# Mutating a minibinder against a VOC family protein

The target is a VOC family virulence protein from Eggerthella sinensis, or possibly one domain of it: MYAIAKLDHLVITTANIGACTAFYRALGFEARNAGERWELFAGDFKVNVHLLGHELEPKARAVQPGSADVCFEIQGSIEDCRDELESRGLTIELGIVERHGVRGAMRSVYLRDPDGNLVELCSYE

The starting design is a 66-residue minibinder: VKYHFESDDDYEEWTLKAILEDAEEQLEKAKGGSGAAVRFYRRLYEEYRREYEEFRRRRRRRRRRQ

Folding the sequences together gives this model.
């Protein structure tokens, strides 16, 4: 008998590896090469990054840069997060706003990565 | 655009070059802004430059052993 425990990783495909890694490093991820892909680490999960046109198989049926919509939870206040991101020249498209996540009420900011993926950062209390 | 890489080393060299070029551009853009932004992007650029140089040194050593 088994059970799904947690999200281990997700995959995004980028048209621009340089801009992609710069964006996620500015959010606080660590980037590492792993064979013919890059990996972005945070907490106890990762995001695997493929180049558009050199995706590793098996892959999503309709690979398209910019089609992802993800939320990452942060430690700390959403106000400190907003201030730090703006100090790094990142644009907050929406926020601070109230949302409802897996643990209840939370507050969020939204950004766009260089491929157009929607990236939400959220804080509980 | 399709990419063809003959080895993991070719892939790593190509992608490290792209990352380093973007880091240099980000640092240049940051120079029009705050000192905190400049320090942040300078650190990133220097880290990637070291990674690229170390990768190139390792690759040269491997070729000499052949």
């Amino acid at each position: 008998m088994y059970a799904i425990a947690k999200l281990d990783h997700l995959v995004i495909t980028t048209a621009n590896i340089g801009a992609c890694t710069a964006f996620y490093r500015a959010l606080g991820f660590e980037a590492r090469n792993a064979g013919e892909r890059w990996e972005l680490f945070a907490g106890d999960f990762k995001v695997n990054v493929h180049l558009l046109g050199h995706e590793l198989e098996p892959k999503a049926r309709a690979v398209q840069p910019g089609s992802a919509d993800v939320c990452f939870e942060i430690q700390g206040s959403i106000e400190d997060c907003r201030d730090e991101l703006e100090s790094r020249g990142l644009t907050i498209e929406l926020g601070i706003v109230e949302r409802h996540g897996v643990r209840g009420a939370m507050r969020s900011v939204y950004l766009r990565d260089p491929d157009g993926n929607l990236v939400e950062l959220c804080s509980y209390e | 655009v399709k990419y063809h890489f003959e080895s993991d080393d070719d892939y790593e060299e190509w992608t490290l070059k792209a990352i380093l070029e973007d880091a240099e551009e980000q640092l240049e853009k940051a120079k029009g802004g705050s000192g905190a932004a400049v320090r942040f992007y300078r650190r990133l650029y220097e880290e990637y430059r070291r990674e690229y140089e170390e990768f190139r040194r390792r690759r040269r050593r491997r070729r000499r052993r052949q």

The target site spans a helix (Ile17 to Ala26), neighbouring strands and loops (including Glu36, Trp38, Leu51 and His54), and Ser87 and Arg88 on another helix. The binder meets it with an N-terminal loop and two helices. All structures and binding outcomes here are computed estimates, not measurements. Each mutant is built on the current lead, the best design so far, and compared with it.

## The two ends of the interface

The first mutation is p.Phe40Leu, in binder helix 2, where the phenyl ring rests against target Ala26 and Arg88. It comes out far behind in the prediction. No reliable pose emerges, so new contacts are unknown, but leucine may cover this patch less well than a flat ring.

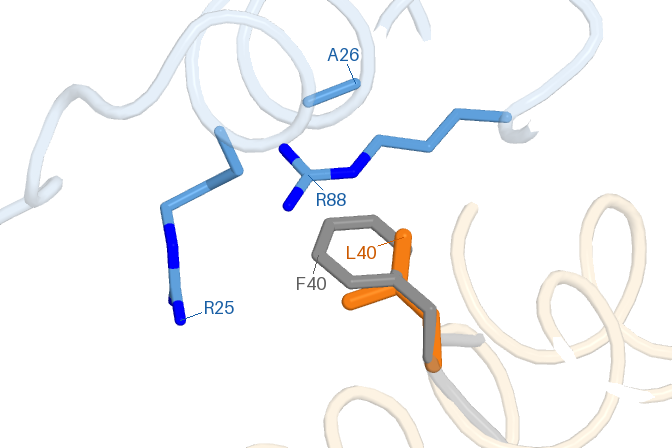
p.Phe40Leu overlaid on the earlier pose near target Arg25, Ala26 and Arg88, with the old side chain gray, the new one orange and target residues blue. Here and below, any dashes link polar atoms that lie close in one sampled model; the text goes by what most predictions agree on, which may be fewer bonds.

In the binder's N-terminal loop, p.Phe5Thr replaces a ring lying against target Leu51 and His54. The prediction puts this mutant behind, again with an uncertain placement. A small polar side chain probably cannot replace that nonpolar surface.

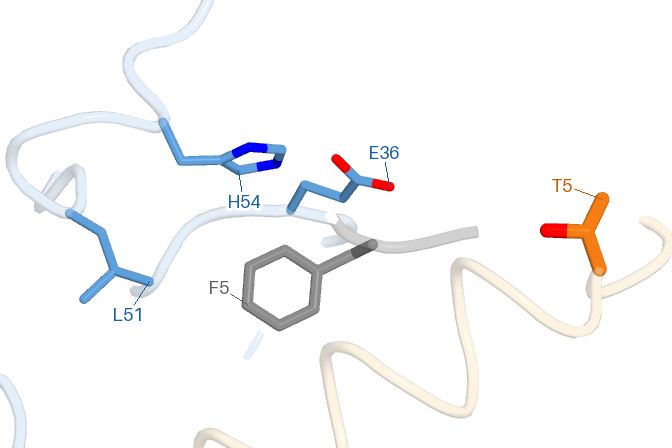
p.Phe5Thr overlaid on the earlier pose near target Glu36, Leu51 and His54.

## Helix 1 and the N-terminal loop

Binder Asp22, in helix 1, touches target Gly18. With p.Asp22Thr, the design comes out ahead in the prediction and becomes the current lead. Threonine keeps that contact, while binder Tyr11 loses touch with target Gly35 and binder Trp14 with target Leu51. The contacts do not explain the gain, though a neutral side chain may be easier to bury here than a carboxylate.

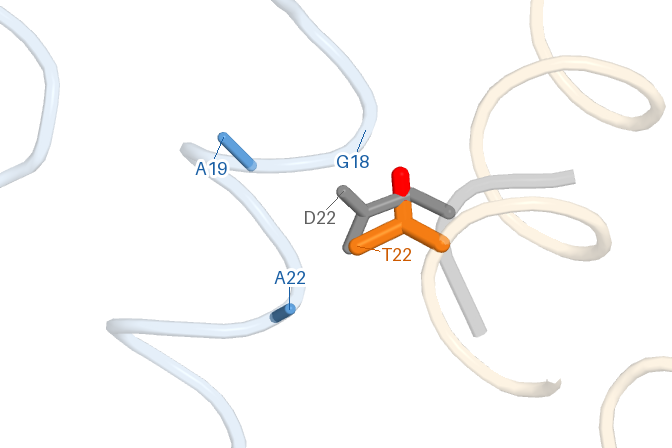
p.Asp22Thr beside target Gly18, Ala19 and Ala22.

Next is p.Tyr11Phe + p.Ala23Phe. Binder Tyr11 lies against target Glu36, Arg37, Trp38, Leu51 and His54 and hydrogen-bonds to the Arg37 backbone, whereas binder Ala23 has no lasting contact. The pair comes out ahead, and both mutations are carried forward. Phe11 keeps all five neighbours without the hydrogen bond, and Phe23 reaches target Ala22 and Arg25. Added packing is a plausible reason, but neither mutation can be credited alone.

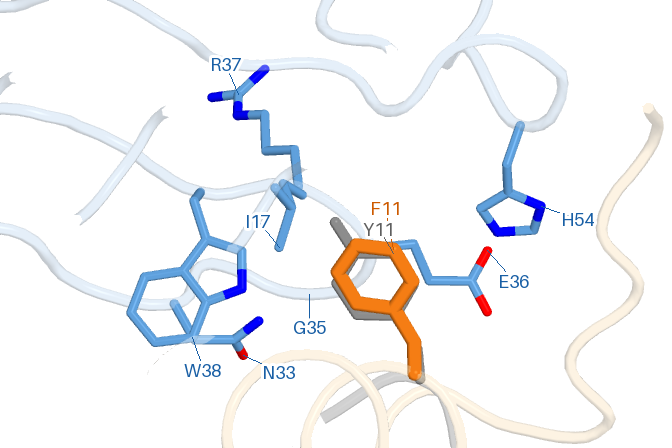
p.Tyr11Phe among target residues including Glu36, Arg37, Trp38 and His54.

Binder Tyr3 leans on target Leu51, and its backbone hydrogen-bonds to that of Gly53. Changing it with p.Tyr3Ser leaves the mutant behind in the prediction. Ser3 makes a backbone hydrogen bond to target His54, but its Leu51 contact is gone and binder Phe11 loses His54. The loop seems to need a larger side chain to settle here.

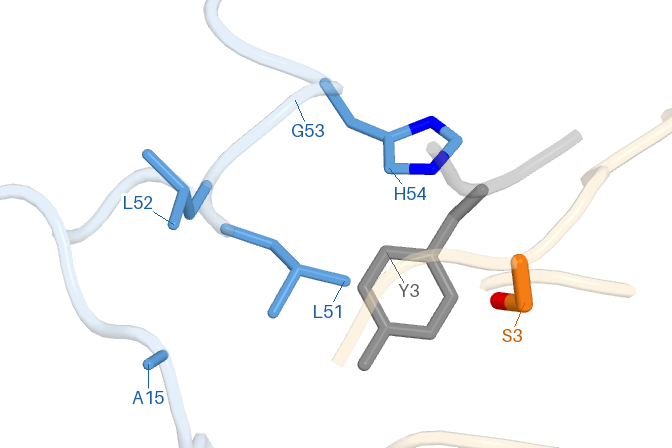
p.Tyr3Ser near target Leu51, Gly53 and His54.

The mutation p.Ala18Pro falls within binder helix 1, at a residue that only grazes target Gly18. It comes out far behind, and the complex cannot be modelled with confidence. Proline lacks the amide hydrogen needed for helical hydrogen bonding, so it probably distorts the helix that presents many of the contacts.

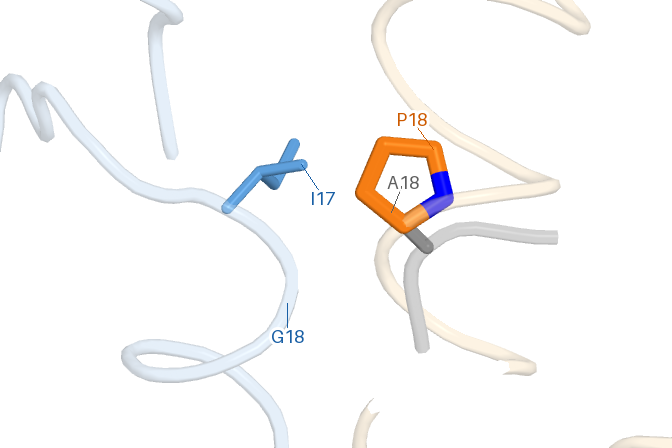
p.Ala18Pro beside target Ile17 and Gly18.

## Around target Arg88 and Glu36

In binder helix 2, p.Tyr41Phe removes the hydroxyl from a residue that lies against target Arg88 and hydrogen-bonds to its backbone. The prediction is about level, so the lead keeps tyrosine. Phe41 retains the packing without the bond, suggesting that the hydroxyl adds little.

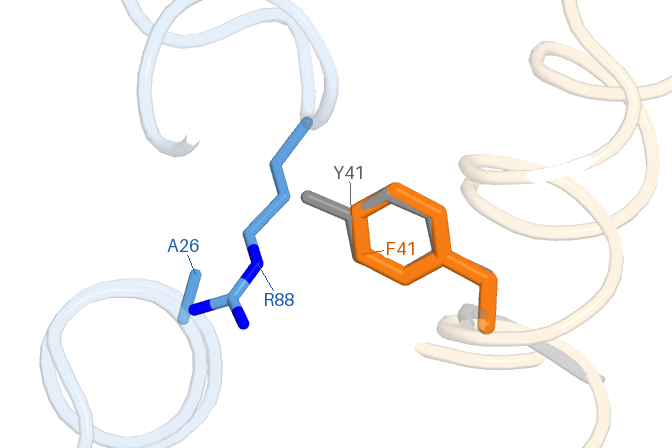
p.Tyr41Phe near target Ala26 and Arg88.

The double mutant p.Phe11Gln + p.Tyr41Glu alters both the binder ring surrounded by target Glu36, Arg37, Trp38, Leu51 and His54 and the one on Arg88. It lands far behind in the prediction and yields no dependable pose. Trading two aromatic surfaces for flexible polar chains likely costs packing, although the loss cannot be divided between them.

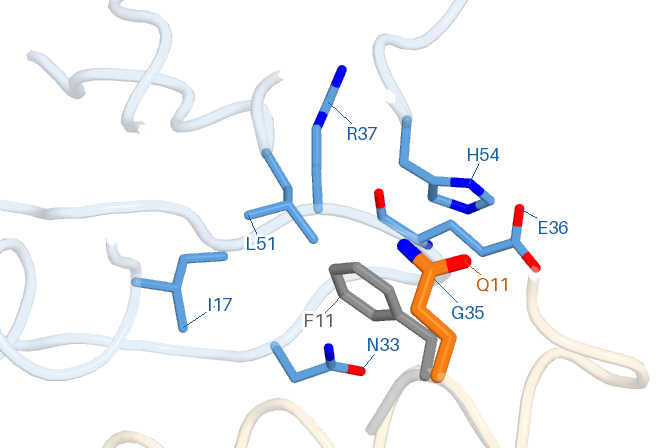
p.Phe11Gln overlaid on the earlier pose near target Glu36, Arg37, Leu51 and His54.

Near the start of helix 1, binder Asp8 touches target Gly35 and sits close to the similarly charged Glu36. The p.Asp8Ala mutant comes out ahead and takes over as the current lead. Alanine still touches Gly35, so the likely benefit is relief of charge repulsion, perhaps helped by alanine's preference for helices.

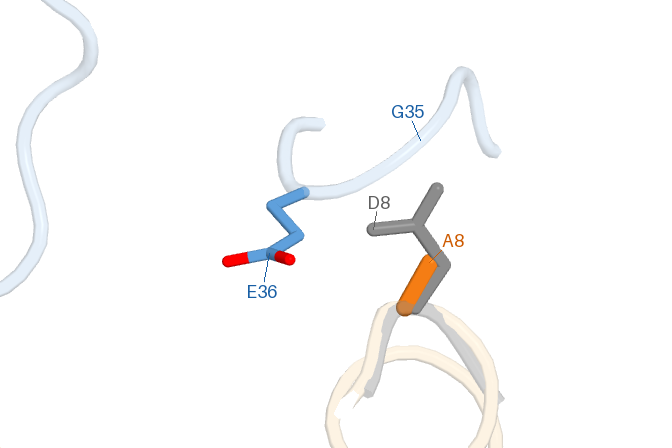
p.Asp8Ala beside target Gly35 and Glu36.

## Around target Trp38 and Arg25

Binder Thr15 touches target Ile17 and Trp38 and hydrogen-bonds to the latter. With p.Thr15Ser, the prediction hardly moves, and threonine stays. Serine preserves both contacts and the bond, while binder Phe11 and Ile19 pick up target Ile17. Threonine's methyl group appears dispensable.

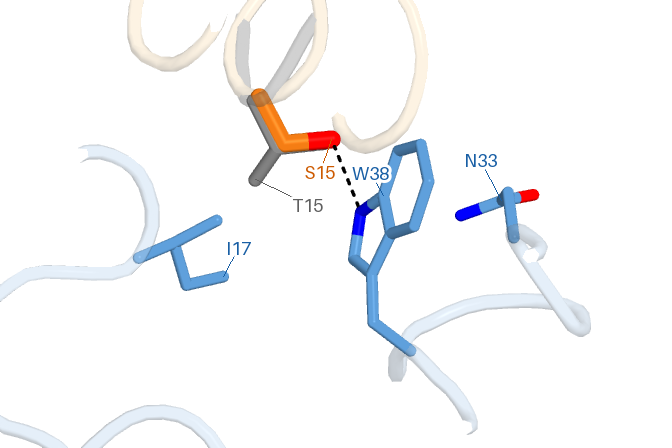
p.Thr15Ser near target Ile17, Asn33 and Trp38.

Back on helix 2, p.Tyr41Ala removes the binder ring and its hydrogen bond at target Arg88. This mutant comes out behind. Ala41 makes no persistent contact, and binder Tyr48 also loses its hydrogen bond to target Arg25. Since phenylalanine is tolerated here, the ring's packing is probably what matters.

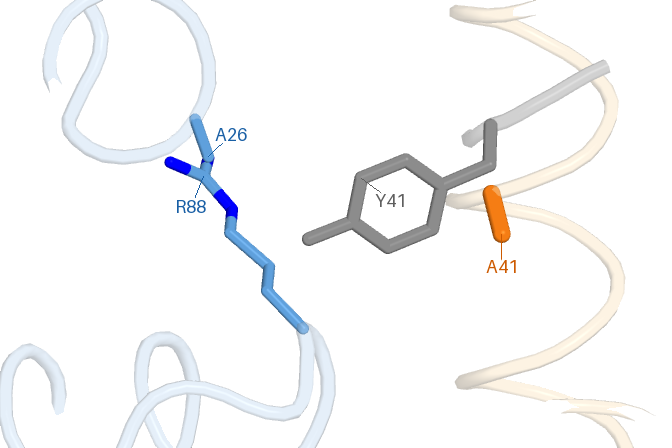
p.Tyr41Ala near target Ala26 and Arg88.

In p.Phe23Gln + p.Phe40Leu, the outgoing binder rings rest on target Ala22 and Arg25, and on Ala26 and Arg88, respectively. The prediction places the pair behind the current lead. Gln23 keeps only Ala22 and Leu40 only Arg88. Binder Tyr41 now reaches Ala26, and a backbone hydrogen bond links binder Leu44 to Arg25, but Tyr48 loses its own bond there. Reduced aromatic coverage may explain the result. Because Leu40 alone trails in the starting design, Gln23 need not be the cause.

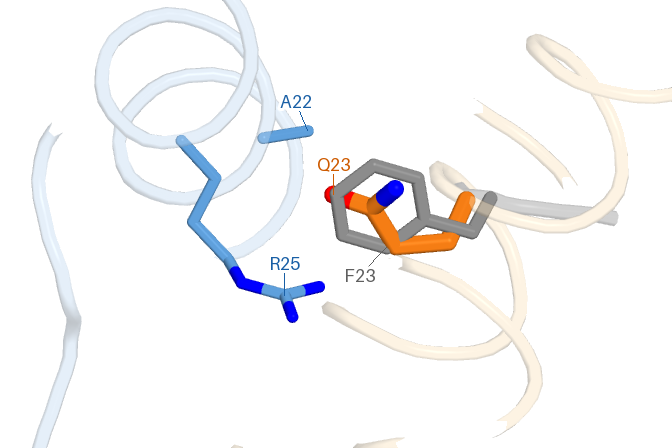
p.Phe23Gln beside target Ala22 and Arg25.

Further along binder helix 2, p.Tyr48His changes a hydrogen-bond partner of target Arg25. It also comes out behind in the prediction. Histidine still makes the bond, so the contacts offer no clear explanation. Tyrosine's longer reach may give better geometry.

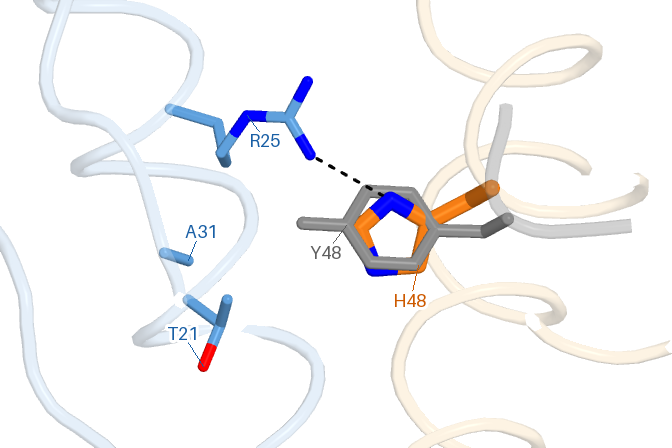
p.Tyr48His near target Thr21, Arg25 and Ala31.

## The connecting loop and the middle of helix 1

Binder Ser34, in the loop between the helices, just brushes target Ser87. The p.Ser34Leu mutant falls far behind in the prediction, with no trustworthy placement on the target. So slight a contact hardly accounts for this, but a bulky, nonpolar residue may upset the glycine-rich turn.

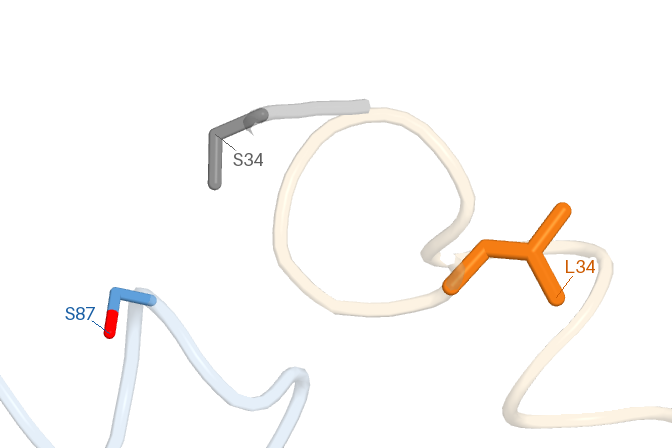
p.Ser34Leu overlaid on the earlier pose near target Ser87.

In helix 1, p.Glu12Gln neutralizes a binder side chain lying against target Asn33. It comes out roughly even with the lead and is not carried forward. Glutamine keeps the contact, which suggests that the charge matters little here.

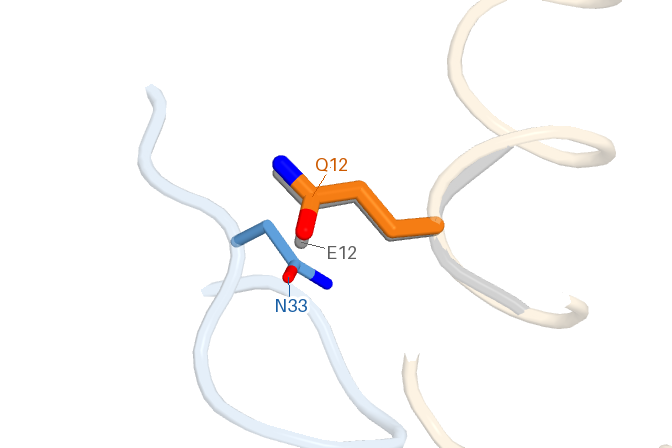
p.Glu12Gln beside target Asn33.

With p.Thr15Trp, a large ring replaces the binder threonine that touches target Ile17 and hydrogen-bonds to Trp38. The prediction puts it far behind. Trp15 touches both residues but lacks the bond. Binder Phe11 loses target Trp38 and Leu51, and binder Ala8 loses Gly35. The indole probably props helix 1 away from a surface that accommodates threonine or serine.

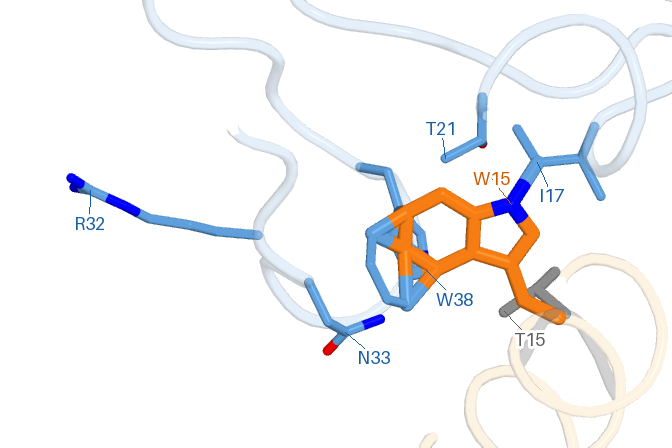
p.Thr15Trp among target residues including Ile17, Thr21 and Trp38.

## What this target wants

The best design carries p.Asp8Ala + p.Tyr11Phe + p.Asp22Thr + p.Ala23Phe and comes out far ahead of the start in the prediction, with a confidently modelled interface. Its sequence is: VKYHFESADDFEEWTLKAILETFEEQLEKAKGGSGAAVRFYRRLYEEYRREYEEFRRRRRRRRRRQ

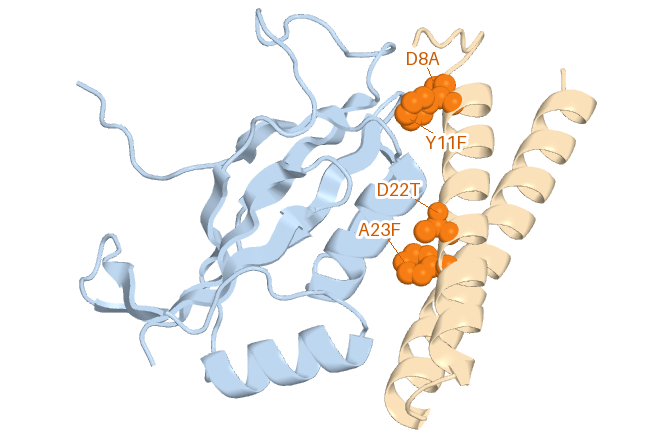
The final complex, with the target pale blue, the binder pale orange and side chains that differ from the start shown as orange spheres.

The predictions favor aromatic side chains across the interface. Binder Tyr3, Phe5 and Phe11 gather around target Leu51, while binder Phe40 and either tyrosine or phenylalanine at 41 cover target Arg88. Target Arg25 is met by binder Phe23, Leu44, a salt bridge from Glu47 and a hydrogen bond from Tyr48, which is preferred to histidine. The support for Phe11 and Phe23 comes only from paired mutations, and Leu44 and Glu47 are untested.

Facing target Trp38, binder position 15 does best with a small hydroxyl-bearing residue. Alanine at binder position 8 and threonine at 22 are favored over aspartate, while 12 accepts glutamate or glutamine. The predictions argue against shrinking the contacting rings, placing an acid beside target Glu36, crowding binder position 15, putting proline within helix 1, or introducing leucine at position 34 of the connecting loop.